# Substitutions in a minibinder against a Gp49-like protein

The target is the phage-derived Gp49-like protein from Bacteroidota.

Target sequence: MENFYLIDFCDEYKFKVYLNGSNSDVTKKFTEINRNAKLINKFVIVLEAVKQNIANKAQFNFESKCDLGDIYAIKVDIHRFYTLCCKSRGYRELYICRYGKKQSQQNTKKLTTTIESIHKISIQKLLK

Starting binder: ESYKRRIYRVAMKMYIKTVLAKYPGLSDEEIIKKAREEFEDYKAQVSDEEEIEELDRLFEEAAEEFASQ

Folding the sequences together gives this model.
């Protein structure tokens, strides 16, 4: 069971975003991003583009399909936030599940393992 | 300026929710206090005093919303 905390809710676009509190790489990287005005702004700009269905592949890239939904990467510089994207009761829901850093082709196997770990997540949503 | 304000509003929630996600056992007051410390780092990178005042209002709005849940 991994705990996901609601960080953005937009009824206009039927869009919700959740942050994985049970993954330390995600929470540590978000703390780091929050302290850097350029990085947090870039991250939120990507979220807004996804919300409006105008994100390009440099911002939001499909990685794979799993039983829970589609897995995309939110891309900010070398940072990759692997998200599970699904629909529930008319809403698009993004679950920011895992973090990876794209440095070289050698990282591809580690990133593949990271993405595959999303397939087995049991999600608990926390709305606070 | 609804787009820029929306960006800031989401960012303020991220400060609070990141602390909550990392330290779920803390009280609302402790979570807000820690989040405010990270938000101060963000404000130090902003030079426009009117923008800083707007950011302060948006942070306090997010904190009040969080505490009311």
């Amino acid at each position: 069971m991994e705990n996901f905390y609601l960080i953005d809710f937009c009824d206009e676009y039927k869009f919700k975003v959740y942050l994985n509190g049970s993954n330390s790489d995600v929470t540590k990287k978000f703390t780091e991003i929050n302290r850097n005005a350029k990085l947090i702004n870039k991250f939120v700009i990507v979220l807004e583009a996804v919300k409006q269905n105008i994100a390009n592949k440099a911002q939001f890239n499909f990685e794979s399909k799993c039983d829970l939904g589609d897995i995309y990467a939110i891309k900010v510089d070398i940072h990759r936030f692997y998200t599970l994207c699904c629909k529930s009761r008319g809403y698009r829901e993004l679950y920011i599940c895992r973090y990876g850093k794209k440095q070289s082709q050698q990282n591809t196997k580690k990133l593949t393992t990271t993405i595959e770990s999303i397939h087995k997540i049991s999600i608990q949503k926390l709305l606070k | 300026e609804s787009y820029k304000r929306r960006i800031y509003r989401v960012a303020m929630k991220m400060y609070i929710k990141t602390v909550l996600a990392k330290y779920p056992g803390l009280s609302d007051e402790e979570i807000i206090k820690k989040a405010r410390e990270e938000f101060e780092d963000y404000k130090a990178q902003v030079s426009d005093e009117e923008e800083i005042e707007e950011l302060d209002r948006l942070f306090e709005e997010a904190a009040e919303e969080f505490a009311s849940q």

Every structure and effect on binding described here comes from computation, not experiment.

## Facing the target's helices

Problem: Does the binder mutant with arginine 6 to tyrosine, isoleucine 7 to phenylalanine and tyrosine 42 to phenylalanine show enhanced predicted affinity?

Solution: No, greatly diminished. The mutant cannot be placed reliably on the target. Losing Arg6's salt bridge to target Glu48 and Tyr42's hydrogen bond to target Asn41 may contribute. The parent sequence, meaning the best design so far, remains the starting binder.

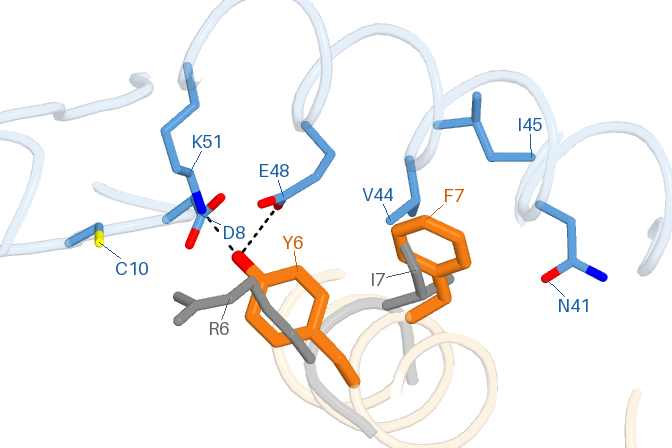
Isoleucine 7 to phenylalanine and arginine 6 to tyrosine near target Val44 and Glu48, with old side chains gray, new ones orange and target residues blue. In every panel, a dashed line is a polar contact in that particular model; the text follows the consensus of the predictions, so the two can differ.

Problem: Do tyrosine 3 to phenylalanine, tyrosine 42 to lysine and phenylalanine 66 to tyrosine improve predicted binding?

Solution: No, they make it far worse, leaving the binding mode uncertain. Charged lysine may poorly replace a ring that rested against target Ala37 and Ile40.

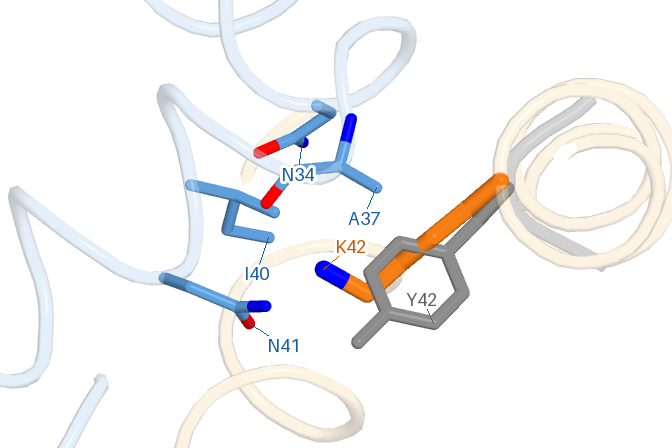
Tyrosine 42 to lysine, overlaid on the parent's pose near target Ala37 and Ile40.

Problem: Are alanine 11 to glycine, threonine 18 to glycine and glutamate 38 to leucine bad news for predicted binding?

Solution: Yes, bad news. Leu38 gains packing against target Asn34 and Arg35, but the glycines give up contact with target Ile40 and a hydrogen bond to Asn34. They may also loosen the binder's first helix.

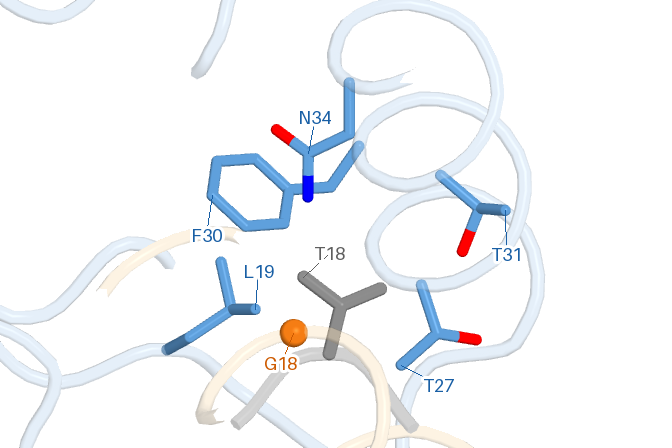
Threonine 18 to glycine near target Phe30 and Asn34.

Problem: Does glutamate 38 to arginine weaken or strengthen modelled binding?

Solution: It weakens it greatly. Arg38 hydrogen-bonds to target Thr31 but brings positive charge beside target Arg35, a likely repulsion. Binder Ala11 and Met14 also lose their packing against target Ile40.

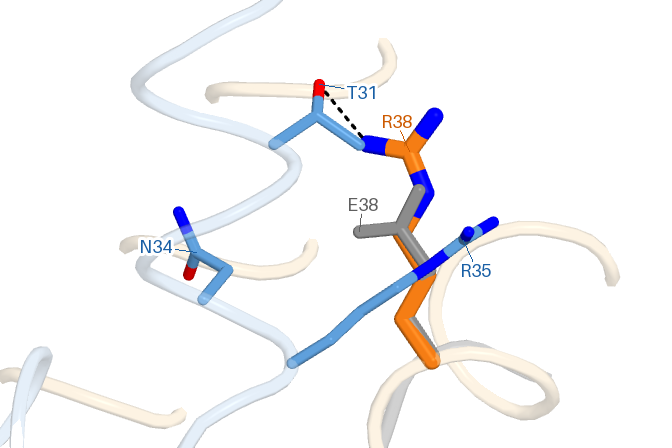
Glutamate 38 to arginine near target Thr31 and Arg35.

Problem: Is the glutamate 38 to valine mutant expected to bind worse?

Solution: No, better. Glutamate only grazed target Asn34 and Arg35, whereas compact, uncharged valine nestles against both. This apparently outweighs a lost hydrogen bond from binder Tyr15 to the target backbone. The mutant becomes the parent sequence.

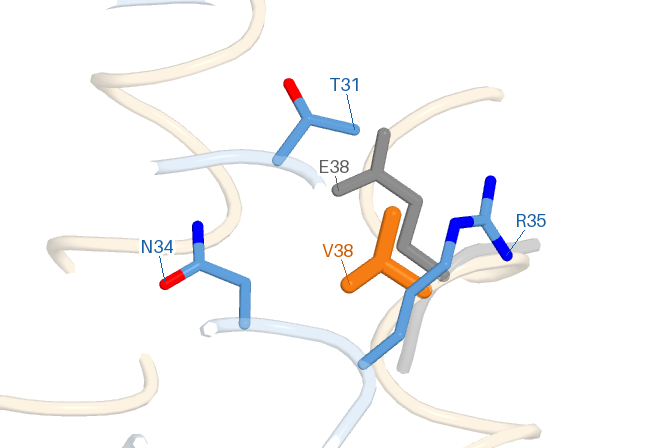
Glutamate 38 to valine near target Asn34 and Arg35.

Problem: Are tyrosine 3 to arginine, tyrosine 15 to serine and tyrosine 42 to glycine predicted to strengthen or weaken binding?

Solution: They are predicted to weaken it greatly, and no dependable complex emerges. Removing rings that covered target Asn34, Ala37 and Ile40 probably costs buried surface.

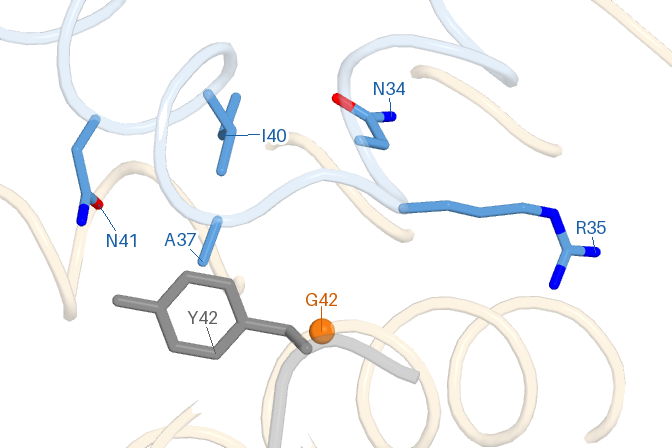
Tyrosine 42 to glycine, overlaid on the parent's pose near target Ala37 and Ile40.

Problem: Does the mutant with methionine 14 to glutamine, aspartate 41 to tyrosine and tyrosine 42 to asparagine show enhanced computed affinity?

Solution: No, sharply diminished, and its placement is unresolved. Polar glutamine probably suits target Phe30, Ile40 and Phe43 less than methionine does. Tyr42's ring and Asp41's salt bridge to target Arg35 go too.

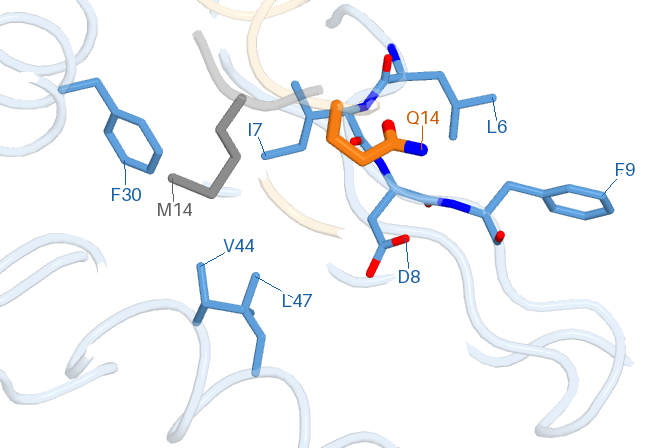
Methionine 14 to glutamine, overlaid on the parent's pose near target Ile7 and Phe30.

## The target's strand, tail and adjoining helices

Problem: Do valine 10 to lysine and proline 24 to valine improve predicted binding?

Solution: No, they make it far worse, and the new contacts are uncertain. Val10 sat against target Asp8 and Val44, where a long lysine may not fit despite the nearby acid. Replacing proline could also reshape the binder's loop.

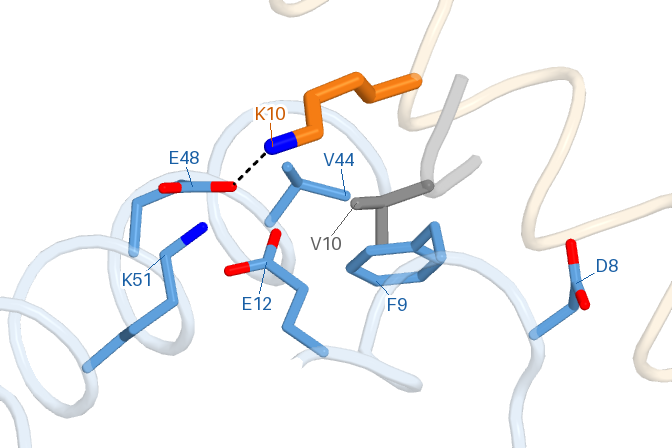
Valine 10 to lysine near target Asp8 and Val44.

Problem: Are lysine 17 to tyrosine, leucine 20 to tyrosine and lysine 22 to alanine bad news for modelled binding?

Solution: No, good news. Position 17 loses its hydrogen bonds to the target backbone but stays against target Ile7. Tyr20 reaches target Lys128 as well as Tyr5, and Ala22 still meets target Thr27. Broader packing around the strand may explain the gain. All three substitutions join the parent sequence.

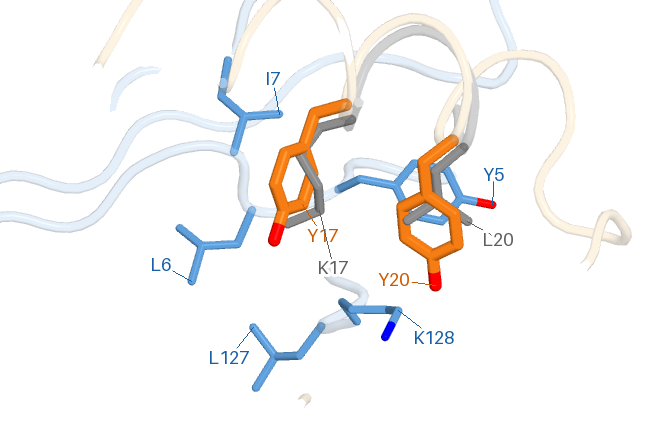
Lysine 17 to tyrosine and leucine 20 to tyrosine near target Tyr5, Ile7 and Lys128.

Problem: Do isoleucine 7 to valine and valine 38 to methionine weaken or strengthen predicted binding?

Solution: Neither; it holds about steady. The shorter Val7 lets go of target Ile45 and Glu48, while the longer Met38 reaches target Thr31, perhaps compensating. Neither is kept.

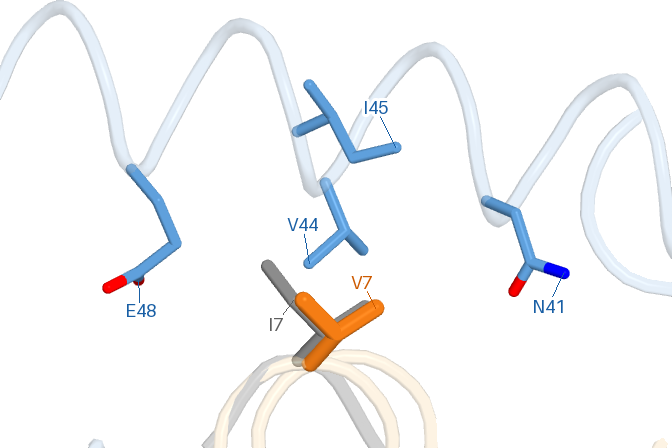
Isoleucine 7 to valine near target Val44 and Ile45.

Problem: Is the mutant with tyrosine 3 to phenylalanine, valine 10 to glycine and aspartate 28 to alanine expected to bind worse?

Solution: No, about equally. Gly10 only brushes target Val44 and the salt bridge to target Lys128 disappears, but Phe3 settles against target Ile45, possibly offsetting these losses. The parent sequence stays.

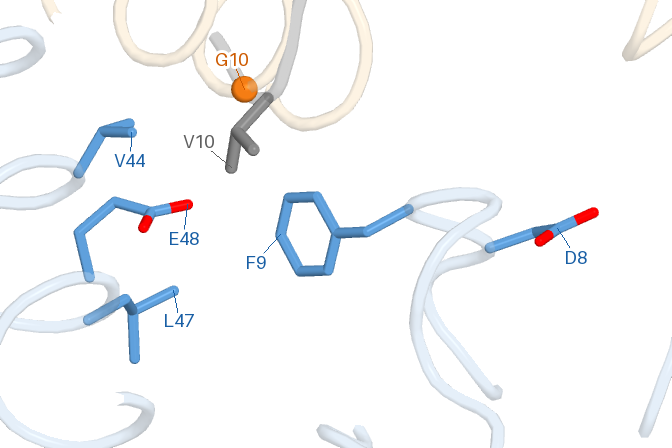
Valine 10 to glycine near target Phe9 and Val44.

Problem: Are methionine 14 to isoleucine, alanine 21 to methionine and aspartate 28 to tyrosine predicted to strengthen or weaken binding?

Solution: They are predicted to weaken it greatly. Ile14 keeps methionine's hydrophobic partners but loses the backbone hydrogen bond to target Asn34. Salt bridges to target Asp8 and Lys128 also vanish, and Met21's wider reach apparently cannot compensate.

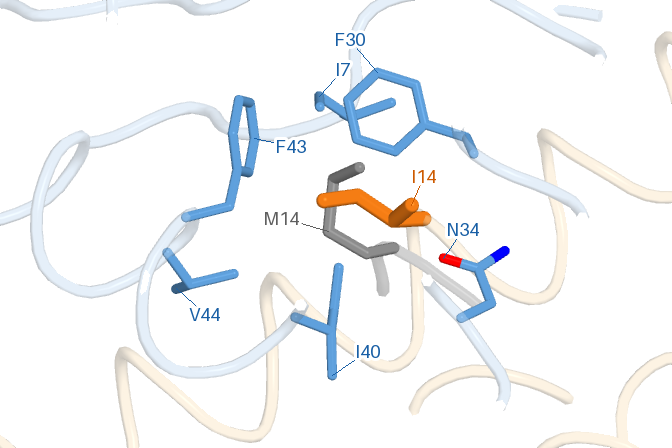
Methionine 14 to isoleucine near target Phe30, Ile40 and Phe43.

## Around target Asn34 and Ile40

Problem: Does the mutant with tyrosine 3 to valine, proline 24 to leucine and valine 38 to phenylalanine show enhanced predicted affinity?

Solution: No, greatly diminished. Phe38 adds contact with target Thr31, but Leu24 slips away from target Tyr5, and binder Lys13 loses its salt bridge to target Asp8. The bulky ring or altered loop may shift the binder.

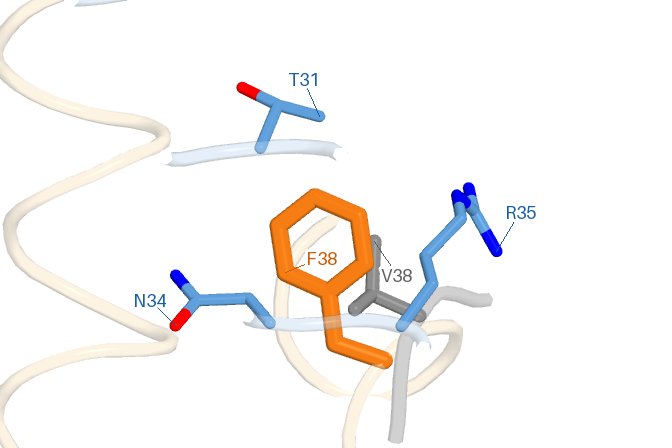
Valine 38 to phenylalanine near target Thr31 and Arg35.

Problem: Do isoleucine 7 to leucine, alanine 22 to serine and phenylalanine 66 to aspartate improve computed binding?

Solution: No, they make it far worse. Leu7 keeps the same partners, but the two polar replacements surrender packing against target Thr27 and Lys128. Binder Met14 and Tyr15 also leave target Ile40, suggesting a looser fit overall.

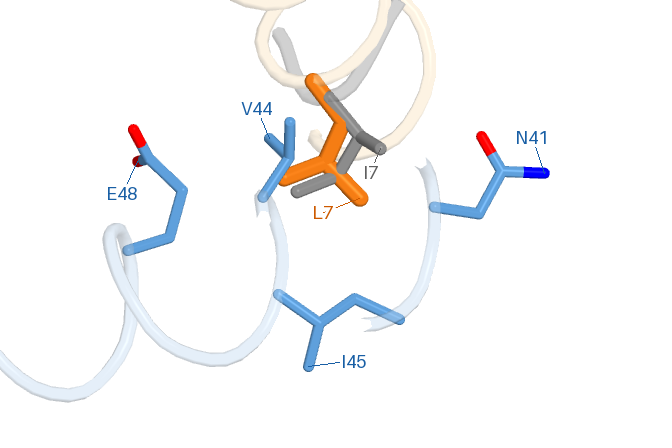
Isoleucine 7 to leucine near target Val44, Ile45 and Glu48.

Problem: Are tyrosine 15 to lysine and valine 38 to glutamine bad news for predicted binding?

Solution: No, good news. Lys15 leaves target Ile40 but stays against Asn34. Gln38 retains valine's contacts, reaches target Thr31 and hydrogen-bonds to target Asn34. A neutral amide plausibly suits this polar patch, although neither substitution is tested alone. Both enter the parent sequence.

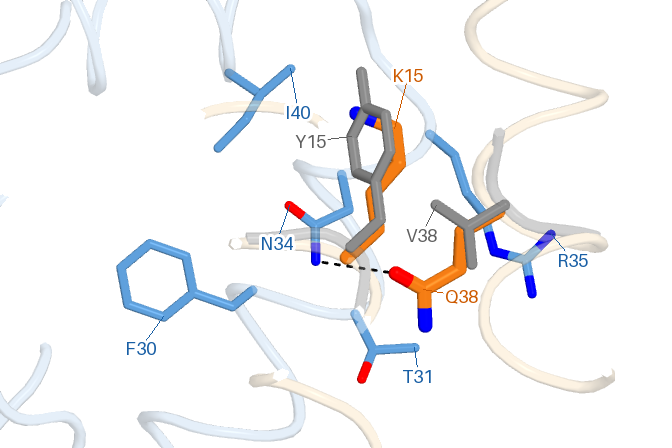
Valine 38 to glutamine and tyrosine 15 to lysine near target Thr31, Asn34 and Arg35.

## Between the centre and the rim

Problem: Do tyrosine 20 to tryptophan, alanine 21 to isoleucine and glutamine 38 to aspartate weaken or strengthen modelled binding?

Solution: They weaken it. Trp20 adds contact with target Leu127, and Ile21 finds no new partner. The short Asp38 loses glutamine's packing and its hydrogen bond to target Asn34, probably the greater cost.

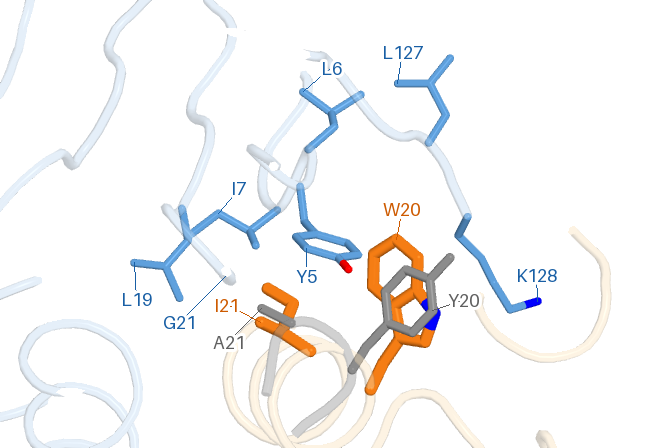
Tyrosine 20 to tryptophan and alanine 21 to isoleucine near target Tyr5, Leu19 and Leu127.

Problem: Is the mutant with lysine 15 to histidine, threonine 18 to histidine and aspartate 28 to glutamine expected to bind worse?

Solution: Yes, worse. The histidines add hydrogen bonds to target Thr31 and Asn34. These may be outweighed by lost salt bridges to target Asp8 and Lys128, and by binder Met14 parting from target Ile40.

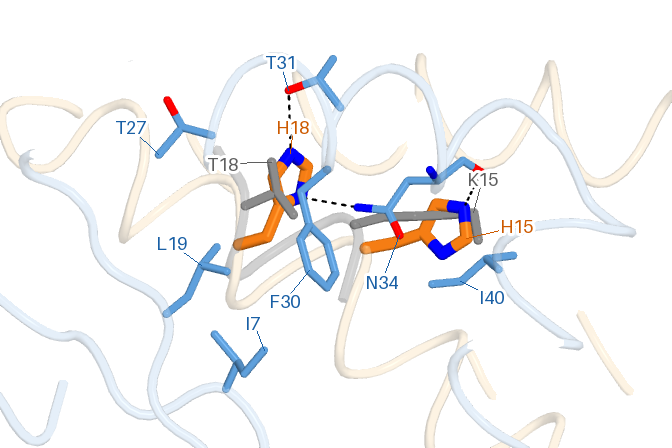
Threonine 18 to histidine and lysine 15 to histidine near target Thr31 and Asn34.

Problem: Is tyrosine 42 to isoleucine predicted to strengthen or weaken binding?

Solution: It is predicted to weaken it. Isoleucine lies against target Arg35, Asn36 and Ala37, abandoning Ile40 and the hydrogen bond to Asn41. Hydrophobicity alone seems unable to replace tyrosine's reach and hydroxyl group.

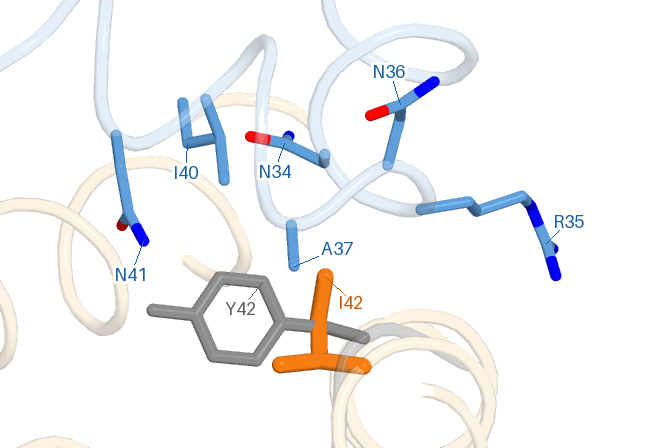
Tyrosine 42 to isoleucine near target Ala37, Ile40 and Asn41.

Problem: Does the alanine 67 to glutamate mutant show enhanced predicted affinity over the parent sequence?

Solution: No, comparable. From the binder's third helix, either side chain only skims target Lys128, and the added charge forms no salt bridge with it. The substitution is not kept.

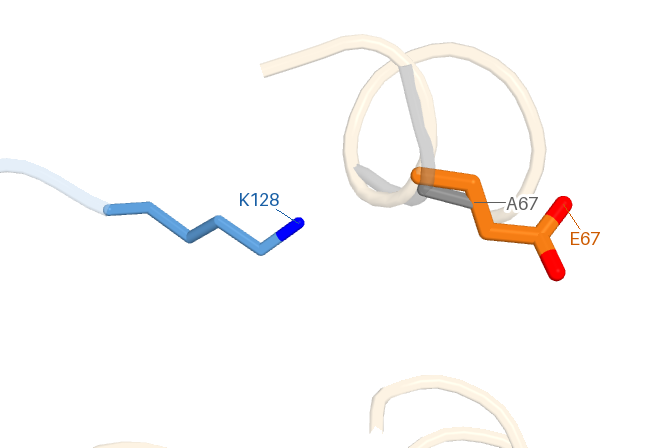
Alanine 67 to glutamate near target Lys128.

## The whole interface

The best design carries Lys15, Tyr17, Tyr20, Ala22 and Gln38. Its interface is confidently modelled, and it is predicted to bind far better than the starting binder.

Final binder: ESYKRRIYRVAMKMKIYTVYAAYPGLSDEEIIKKAREQFEDYKAQVSDEEEIEELDRLFEEAAEEFASQ

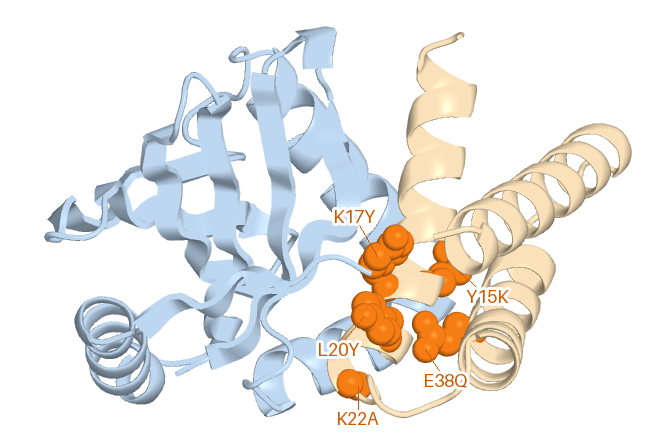
The final complex, with the target pale blue, the binder pale orange and substituted side chains as orange spheres.

The predictions favor a hydrophobic centre: binder Met14 against target Phe30, Ile40 and Phe43, and binder Ile7 against target Val44 and Ile45. Position 42 is best left as tyrosine, which packs and hydrogen-bonds to target Asn41. Position 38 favors a moderately sized, uncharged side chain such as valine or glutamine. Tyrosines at 17 and 20 appear to suit the target's strand, though they were tested only together with Ala22.

Around this centre, the best model keeps binder Thr18 hydrogen-bonded to target Asn34, and pairs binder Arg6, Lys13, Asp28 and Asp41 with target Glu48, Asp8, Lys128 and Arg35, respectively.

The predictions most directly disfavor arginine at binder position 38 and isoleucine at 42. Combined substitutions also caution against lysine at 10, replacing Met14, glycine at 18, and aspartate or phenylalanine at 38.